# Fitting a nanobody to an ASPIC/UnbV domain

An arginine sits between a leucine and a lysine on a strand of the ASPIC/UnbV domain-containing protein from an Acidobacteriota bacterium. That positively charged stretch is the site for our nanobody. All structures and binding effects here are computed; none come from measurements.

The target sequence is MNGPAYLLRNDGGNADHWMEIKTVGRESNRDGIGARVEVRTGAERQIDEVRSGGSYLSQNDLRLHFGLGSHVMVDEVTLRWPSGRVDRLRKVPANRLIIVEEGKGLVRAQP

The starting nanobody is QVQLQESGGGLVQAGGSLRLSCAASGTPLSDYISGWYRQAPGKERELVAGIIGFDLTNYADSVKGRFTISRDNAKNTVYLQMNSLKPEDTAVYYCAVEKEFGSEGEPDEEYWGQGTQVTVSS

Co-folded model of the target and the binder:
């Protein structure tokens, strides 16, 4: 059957922006499993949780993905860690993987 | 108290270049996200470019390849190099800084300059 949606989603050159987030725990477990992450762009909010579900033993399997539409920047990322700590990152540029460490914030970004 | 002083705006012909500067006092800029925003009459303010730390930058799609943000921590100054200017780049340009990272309960810190006019004639 024609037209899996994947072809359109992976065009790469369109205006749709994105962010992927990898968590690194310190008081929490090292991978940050159970962290709840909220991404705000304008009035829109999205939330997801870092899960160990399935067969996921790789760094890539623990990344969260957020579609940002036309926004070139995330206004705020809120991370609620399993330890109970709540961290915030503000004004994070889109279109990259960010690696966020509990209590330290943004420690690495990759396009 | 953090204060931001913008300079470098003015009138330029299309195709020309300007370099905006934003000198900060009262705190090291290395502790802050720095960004340039612009607002044309009757339009919403939009992010033009941002810089976090030394290397992480972001640009509005409309200025990519033409504008470059940079920061000189020794001079405590953030710059916007604007090349290949177009009439639609005409706006008041604002420098802003804010803390990028914090914990819940910490006060927000955000500071803005007064703005500098950039006018690009056709």
């Amino acid at each position: 059957m024609n037209g899996p949606a994947y072809l359109l989603r992976n065009d790469g050159g369109n205006a749709d922006h994105w962010m992927e987030i990898k968590t690194v725990g310190r008081e929490s477990n090292r991978d940050g499993i159970g962290a709840r992450v909220e991404v705000r762009t304008g009035a829109e909010r999205q939330i997801d949780e870092v899960r160990s579900g399935g067969s996921y033993l790789s760094q890539n399997d623990l990344r969260l993905h957020f579609g940002l539409g036309s926004h070139v920047m995330v206004d705020e990322v809120t991370l609620r860690w399993p330890s109970g700590r709540v961290d915030r990152l503000r004004k994070v540029p889109a279109n990259r993987l960010i690696i966020v460490e509990e209590g330290k914030g943004l420690v690495r970004a990759q396009p | 108290q953090v204060q931001l002083q913008e300079s470098g705006g003015g009138l330029v012909q299309a195709g020309g270049s300007l370099r905006l500067s934003c000198a900060a006092s009262g705190t090291p800029l290395s502790d802050y996200i720095s960004g340039w925003y612009r607002q044309a009459p009757g339009k919403e303010r939009e992010l033009v470019a941002g810089i976090i730390g030394f290397d992480l930058t972001n640009y509005a799609d409309s200025v990519k390849g033409r504008f470059t943000i940079s920061r000189d921590n020794a001079k405590n100054t953030v710059y916007l190099q604007m090349n290949s200017l177009k009439p639609e780049d005409t706006a008041v340009y604002y420098c802003a800084v804010e803390k990028e990272f914090g914990s819940e309960g910490e006060p927000d810190e955000e500071y803005w300059g007064q703005g500098t006019q950039v006018t690009v004639s056709s």

Numbering is sequential along each chain, with no antibody scheme. The arginine is target R90. The nanobody's CDR3 runs alongside it, with E100, G102 and E104 making backbone hydrogen bonds to target R90, R88 and V86. Nearby, I33 in CDR1 touches target K91, while I52 and L56 in CDR2 rest on target P93.

Each trial mutates the working design, meaning the best so far, and is compared with it.

## CDR3 and the charged strand

How does T57I/E98S change affinity? It probably leaves it unchanged. In CDR3, serine only grazes target K91, which the longer E98 packs against, but the nanobody's E110 picks up a salt bridge to that lysine, perhaps compensating. In CDR2, I57 just brushes target R96. The starting nanobody remains the working design.

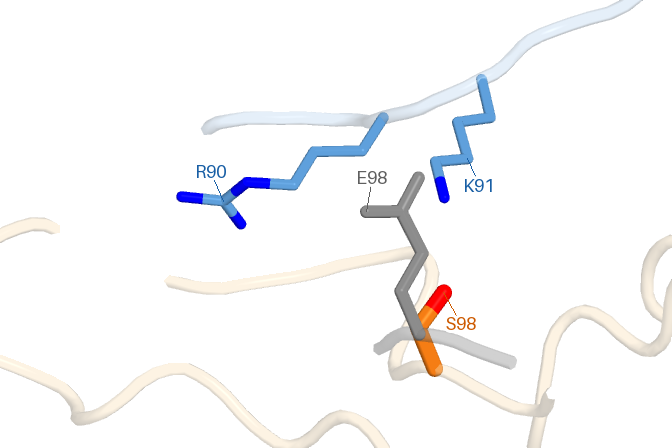
E98S beside target R90 and K91, with the old side chain in gray, the new one in orange and target residues in blue. Dashes in these pictures mark polar contacts in a single prediction; the text goes by what most predictions agree on, which may be fewer bonds.

Is S103R/E110D deleterious to binding? No, it is predicted to help, and both CDR3 mutations enter the working design. D110 forms a salt bridge with target R90, where E110 has no steady contact. R103 trades serine's hydrogen bonds to target R85 and D87 for packing against R85, despite their like charges. The salt bridge is an appealing explanation, but neither mutation is tested alone.

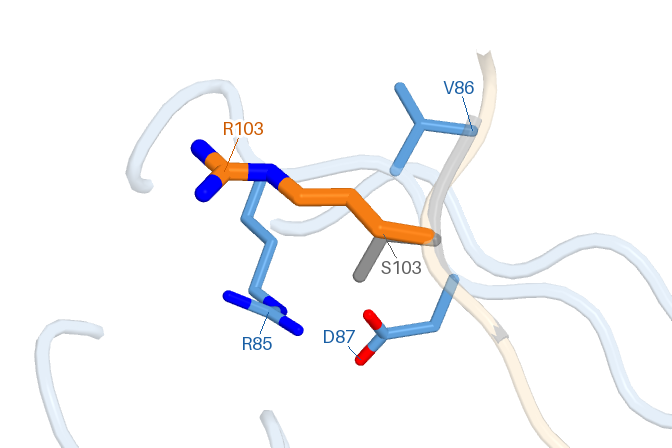
S103R with target R85, V86 and D87.

Does E100R/R103N tend to improve or spoil binding? The prediction is that it spoils it badly, and no reliable pose emerges. The nanobody's E100 pairs its backbone with target R90, so an arginine there could bring repulsion, while the shorter N103 might lose the packing on target R85. Without a pose, both ideas remain guesses.

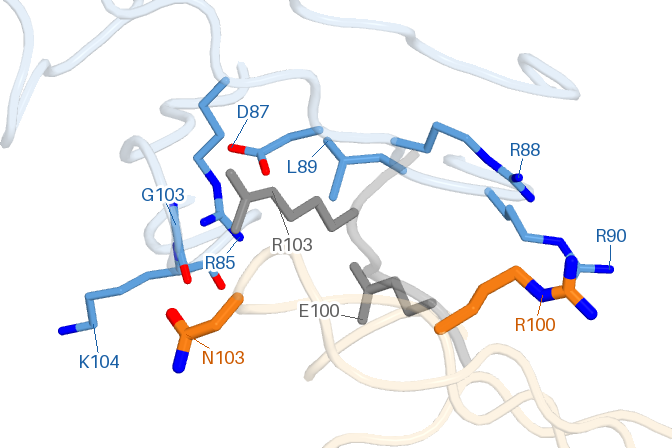
E100R/R103N laid onto the earlier design's pose, with target residues including R85, D87 and R90.

What does F54I/K99Y/R103Q do to affinity? It probably lowers it sharply, again leaving no trustworthy pose. In the working design, CDR2's F54 packs on target L106, V107 and R108, while CDR3's K99 grazes target R90 and R103 leans on target R85. Losing an aromatic ring, adding one or removing charge could each matter.

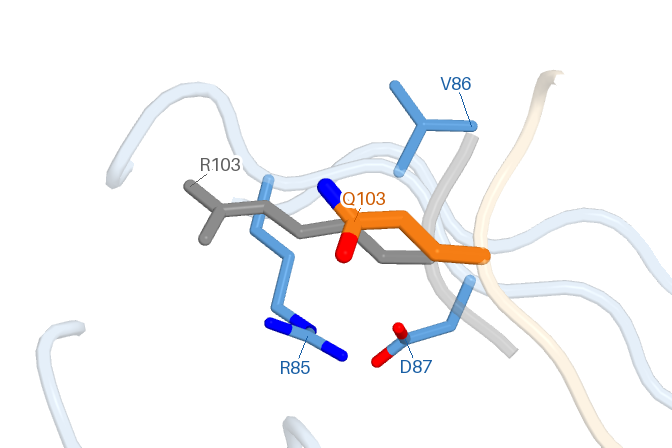
R103Q with target R85, V86 and D87.

Is G102V deleterious? Yes, according to the prediction. Valine keeps the backbone bond to target R88 and adds packing against it. Elsewhere in CDR3, however, R103 loses its packing on target R85, and E104 and D108 lose salt bridges to target R80 and R90. A branched residue in place of flexible glycine may unsettle this version of the loop.

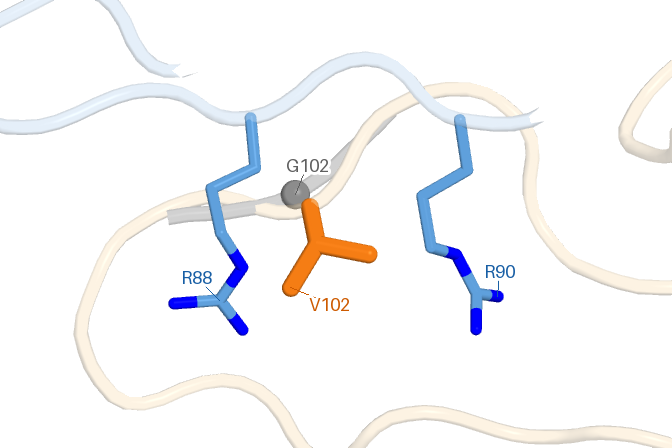
G102V beside target R88 and R90.

## CDR2 and the strand pairing

Does N58F/E104T help or hurt? It is expected to hurt. F58 packs on target M73 and P93, where asparagine only skims M73, but its CDR2 neighbor F54 loses target V107 and R108. T104 retains the backbone bond and packing with target V86 but cannot keep glutamate's salt bridge to target R80. The losses may outweigh the new hydrophobic contact.

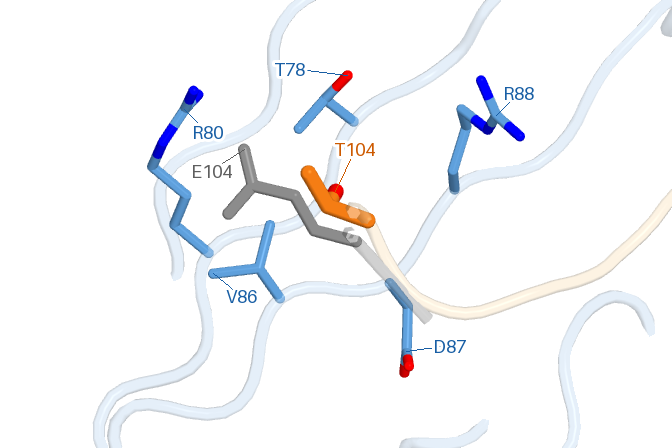
E104T with target residues including R80, V86 and R88.

How does E100V/G102V/D110E change affinity? It probably lowers it. Both valines preserve their backbone bonds, and V102 packs on target R90, but E110 loses aspartate's salt bridge to that arginine. The nanobody's E104 also lets go of target R80. New hydrogen bonds from CDR2 to target R96 and V72 apparently do not make up the difference.

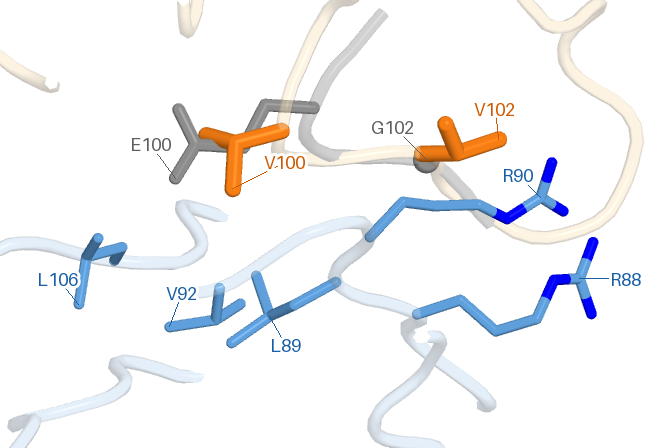
E100V/G102V with target residues including R88, L89 and R90.

Is T57L/N58V harmful? No, it is predicted to be neutral. The original CDR2 residues only brush target P93 and M73, and their replacements make no steady contact, so the extra hydrophobicity seems to go unused. The working design stays as it is.

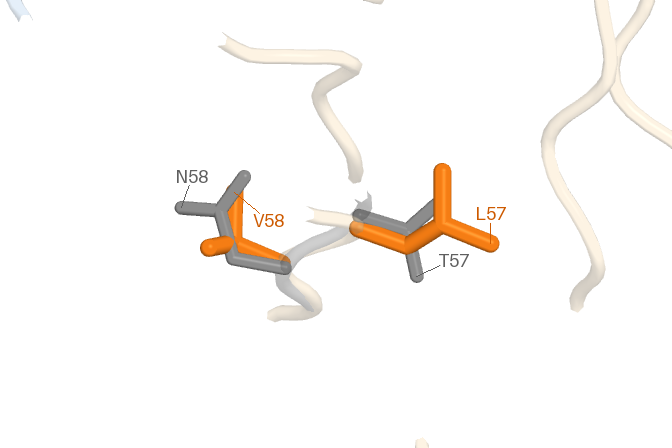
T57L/N58V with the old binder laid onto the new pose and no target residue close enough to draw.

Would L56I/E104G/D108P improve or spoil binding? It is predicted to spoil it severely, with no dependable pose. L56 normally packs on target R96 and A109. The CDR3 mutations remove acids that form salt bridges, E104 with target R80 and D108 with target R88 and R90. Glycine and proline could also reshape the loop, so charge is only one suspect.

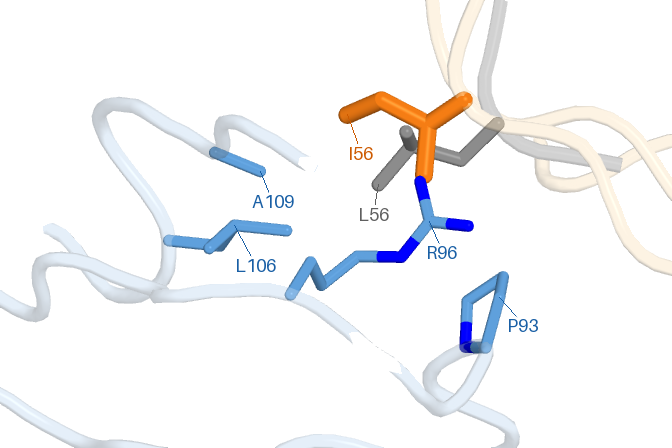
L56I with target P93, R96, L106 and A109.

## The middle of CDR3

What happens to affinity with G102T/D110N? Probably little, and the pair is not kept. T102 holds the backbone bond to target R88 and both packs on and hydrogen-bonds to target R90. Uncharged N110 loses the salt bridge to that same arginine. One contact may be standing in for the other.

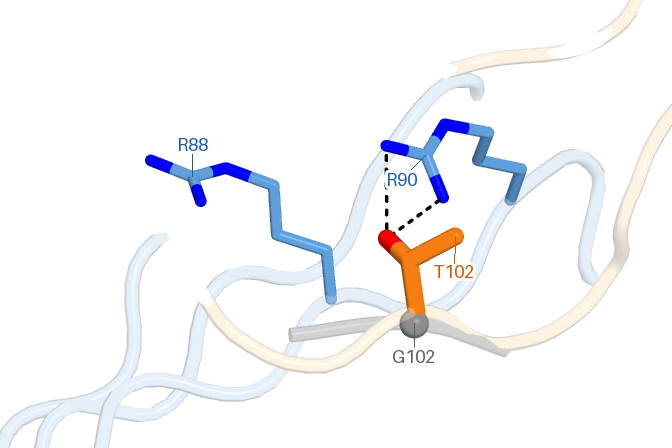
G102T beside target R88 and R90.

Is E100V deleterious on its own? No, it comes out neutral in the prediction and is not adopted here. The pose shifts and the nanobody's F54 loses target R108, but the backbone bond to target R90 survives. That bond needs no glutamate side chain, which may be why valine serves about as well.

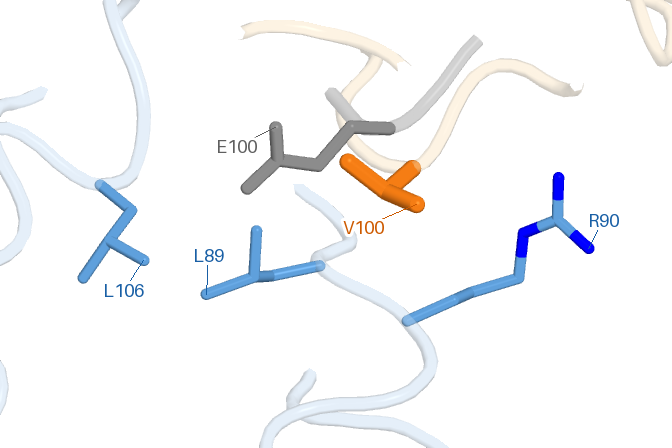
E100V with target L89, R90 and L106.

Does T57F/F101Y tend to improve binding or spoil it? It is expected to spoil it. Y101 keeps phenylalanine's packing on target D87, L89, G103, K104 and G105, and adds hydrogen bonds to D87 and the G103 backbone. In CDR2, F57 finds no steady partner, while F54 and L56 trade or lose contacts. The cost could come from that rearrangement or from tucking a hydroxyl into the interface.

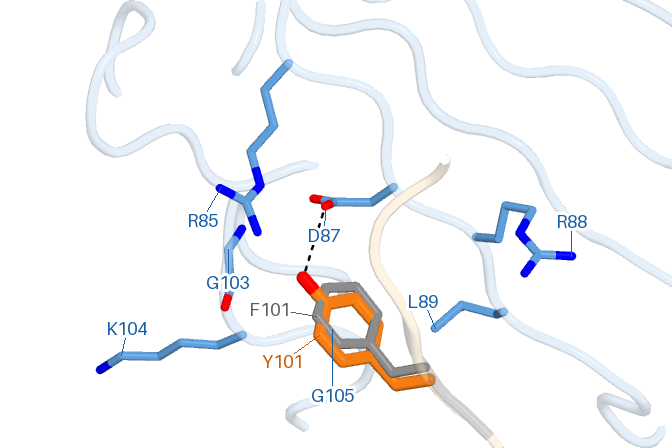
F101Y among target residues including D87, L89 and G103.

How does F54I/F101W/E104F affect affinity? It probably lowers it a great deal, and the complex cannot be placed with confidence. Tryptophan may be too large for the niche by target L89, F104 cannot form a salt bridge with target R80, and I54 lacks the ring that lies on target L106. No single mutation can be blamed.

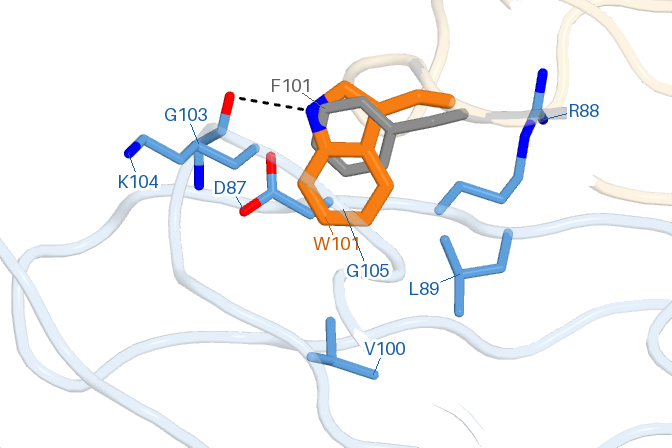
F101W among target residues including D87, L89 and K104.

## CDR1, CDR3 and CDR2 around target R90 to P93

Is I33W deleterious? No, it is predicted to be strongly advantageous, and it joins the working design. Isoleucine at this CDR1 position packs on target R90 and K91, whereas tryptophan spans target K91 and M73. Its broad ring plausibly suits both the methionine and the lysine's hydrocarbon stem. The nanobody's T57 and D61 also gain hydrogen bonds to target R96 and H17, although F54 loses target V107 and R108.

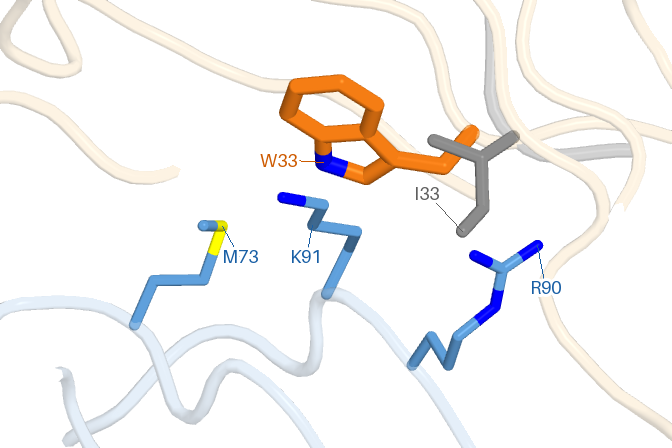
I33W with target M73, R90 and K91.

Does E98D/F101E/G102R improve or spoil binding? The model says it spoils it heavily. D98 keeps a salt bridge to target R90 but loses the one to K91. E101 still touches target L89 but gives up the rest of the ring's packing. R102 reaches target E76 for a salt bridge, yet sits close to the like charges of target R88 and R90. The nanobody's E104 also loses its backbone bond to target V86, suggesting that the strand pairing frays.

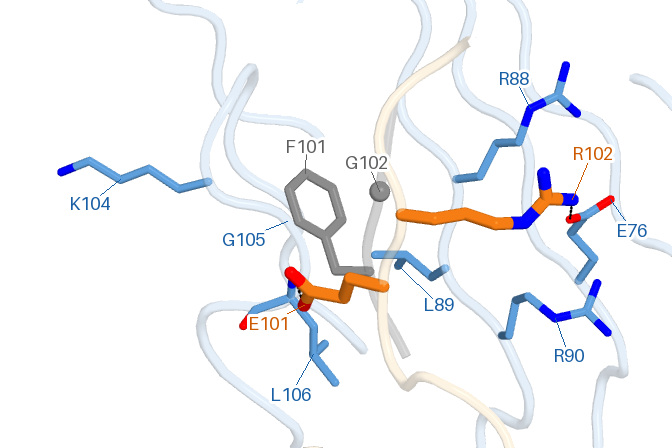
F101E/G102R with target residues including E76, R88, L89 and R90.

How does P28T/E100V/G102V change affinity? It probably raises it, and all three mutations enter the working design. Position 28 in CDR1 has no steady target contact before or after. The valines keep their backbone bonds, V102 packs on target R88, and the nanobody's N58 gains target V72. Its R103 swaps packing on target R85 for a hydrogen bond to the backbone of target G103, while E104 loses the salt bridge to target R80.

The same valines are predicted to hurt in the earlier trial with D110E. Here D110 stays and W33 and T28 are present, so context seems to matter, though the contacts do not settle how.

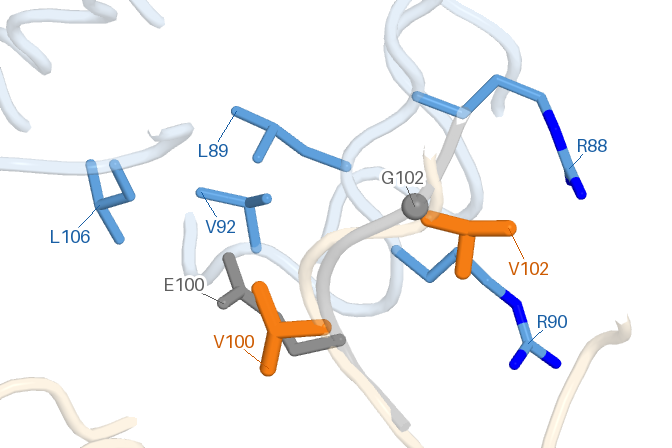
E100V/G102V with target residues including R88, R90 and V92.

Is L56I harmful to binding? No, it is predicted to be neutral, and leucine stays. Both side chains pack on target P93, R96 and A109, so this CDR2 position appears to accept either shape. That hints that E104G and D108P account for the earlier large loss, although the background has since changed.

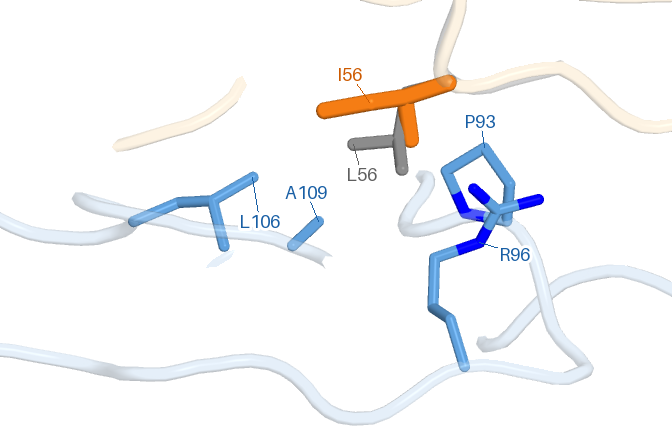
L56I beside target P93, R96, L106 and A109.

## What this target wants

The best design carries P28T/I33W/E100V/G102V/S103R/E110D. It is predicted to bind far better than the start, with a confidently modelled interface.

Its sequence is QVQLQESGGGLVQAGGSLRLSCAASGTTLSDYWSGWYRQAPGKERELVAGIIGFDLTNYADSVKGRFTISRDNAKNTVYLQMNSLKPEDTAVYYCAVEKVFVREGEPDEDYWGQGTQVTVSS

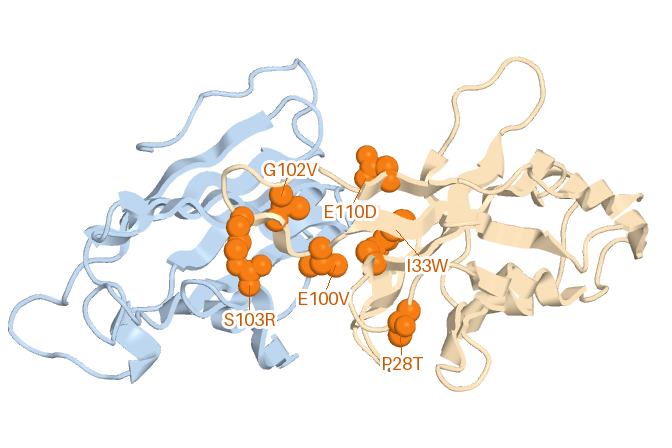
The whole final complex, with the target in pale blue, the binder in pale orange and side chains that differ from the start as orange spheres.

The predictions favor a CDR3 whose positions 100, 102 and 104 pair through their backbones with target R90, R88 and V86. Valine fits at 100 and, depending on context, at 102. Phenylalanine remains the preferred choice at 101, against target L89 and G103 to G105, although its replacements are only tried alongside other mutations. Around this core, the favored design sets the acids E98, D108 and D110 against target R88, R90 and K91, and keeps arginine at 103.

The clearest single predicted gain is tryptophan at nanobody position 33, covering target M73 and K91. Leucine or isoleucine suits position 56, over target P93, R96 and A109, while hydrophobic replacements at 57 and 58 show no benefit in the combinations tried.

The predictions argue against combinations that put arginine at nanobody position 100 or 102, shrink F54, replace F101 with tryptophan or glutamate, or remove the acids at 104 and 108 together. They also caution against trusting a new contact by itself, since a mutation can gain one while loosening its neighbors' hold.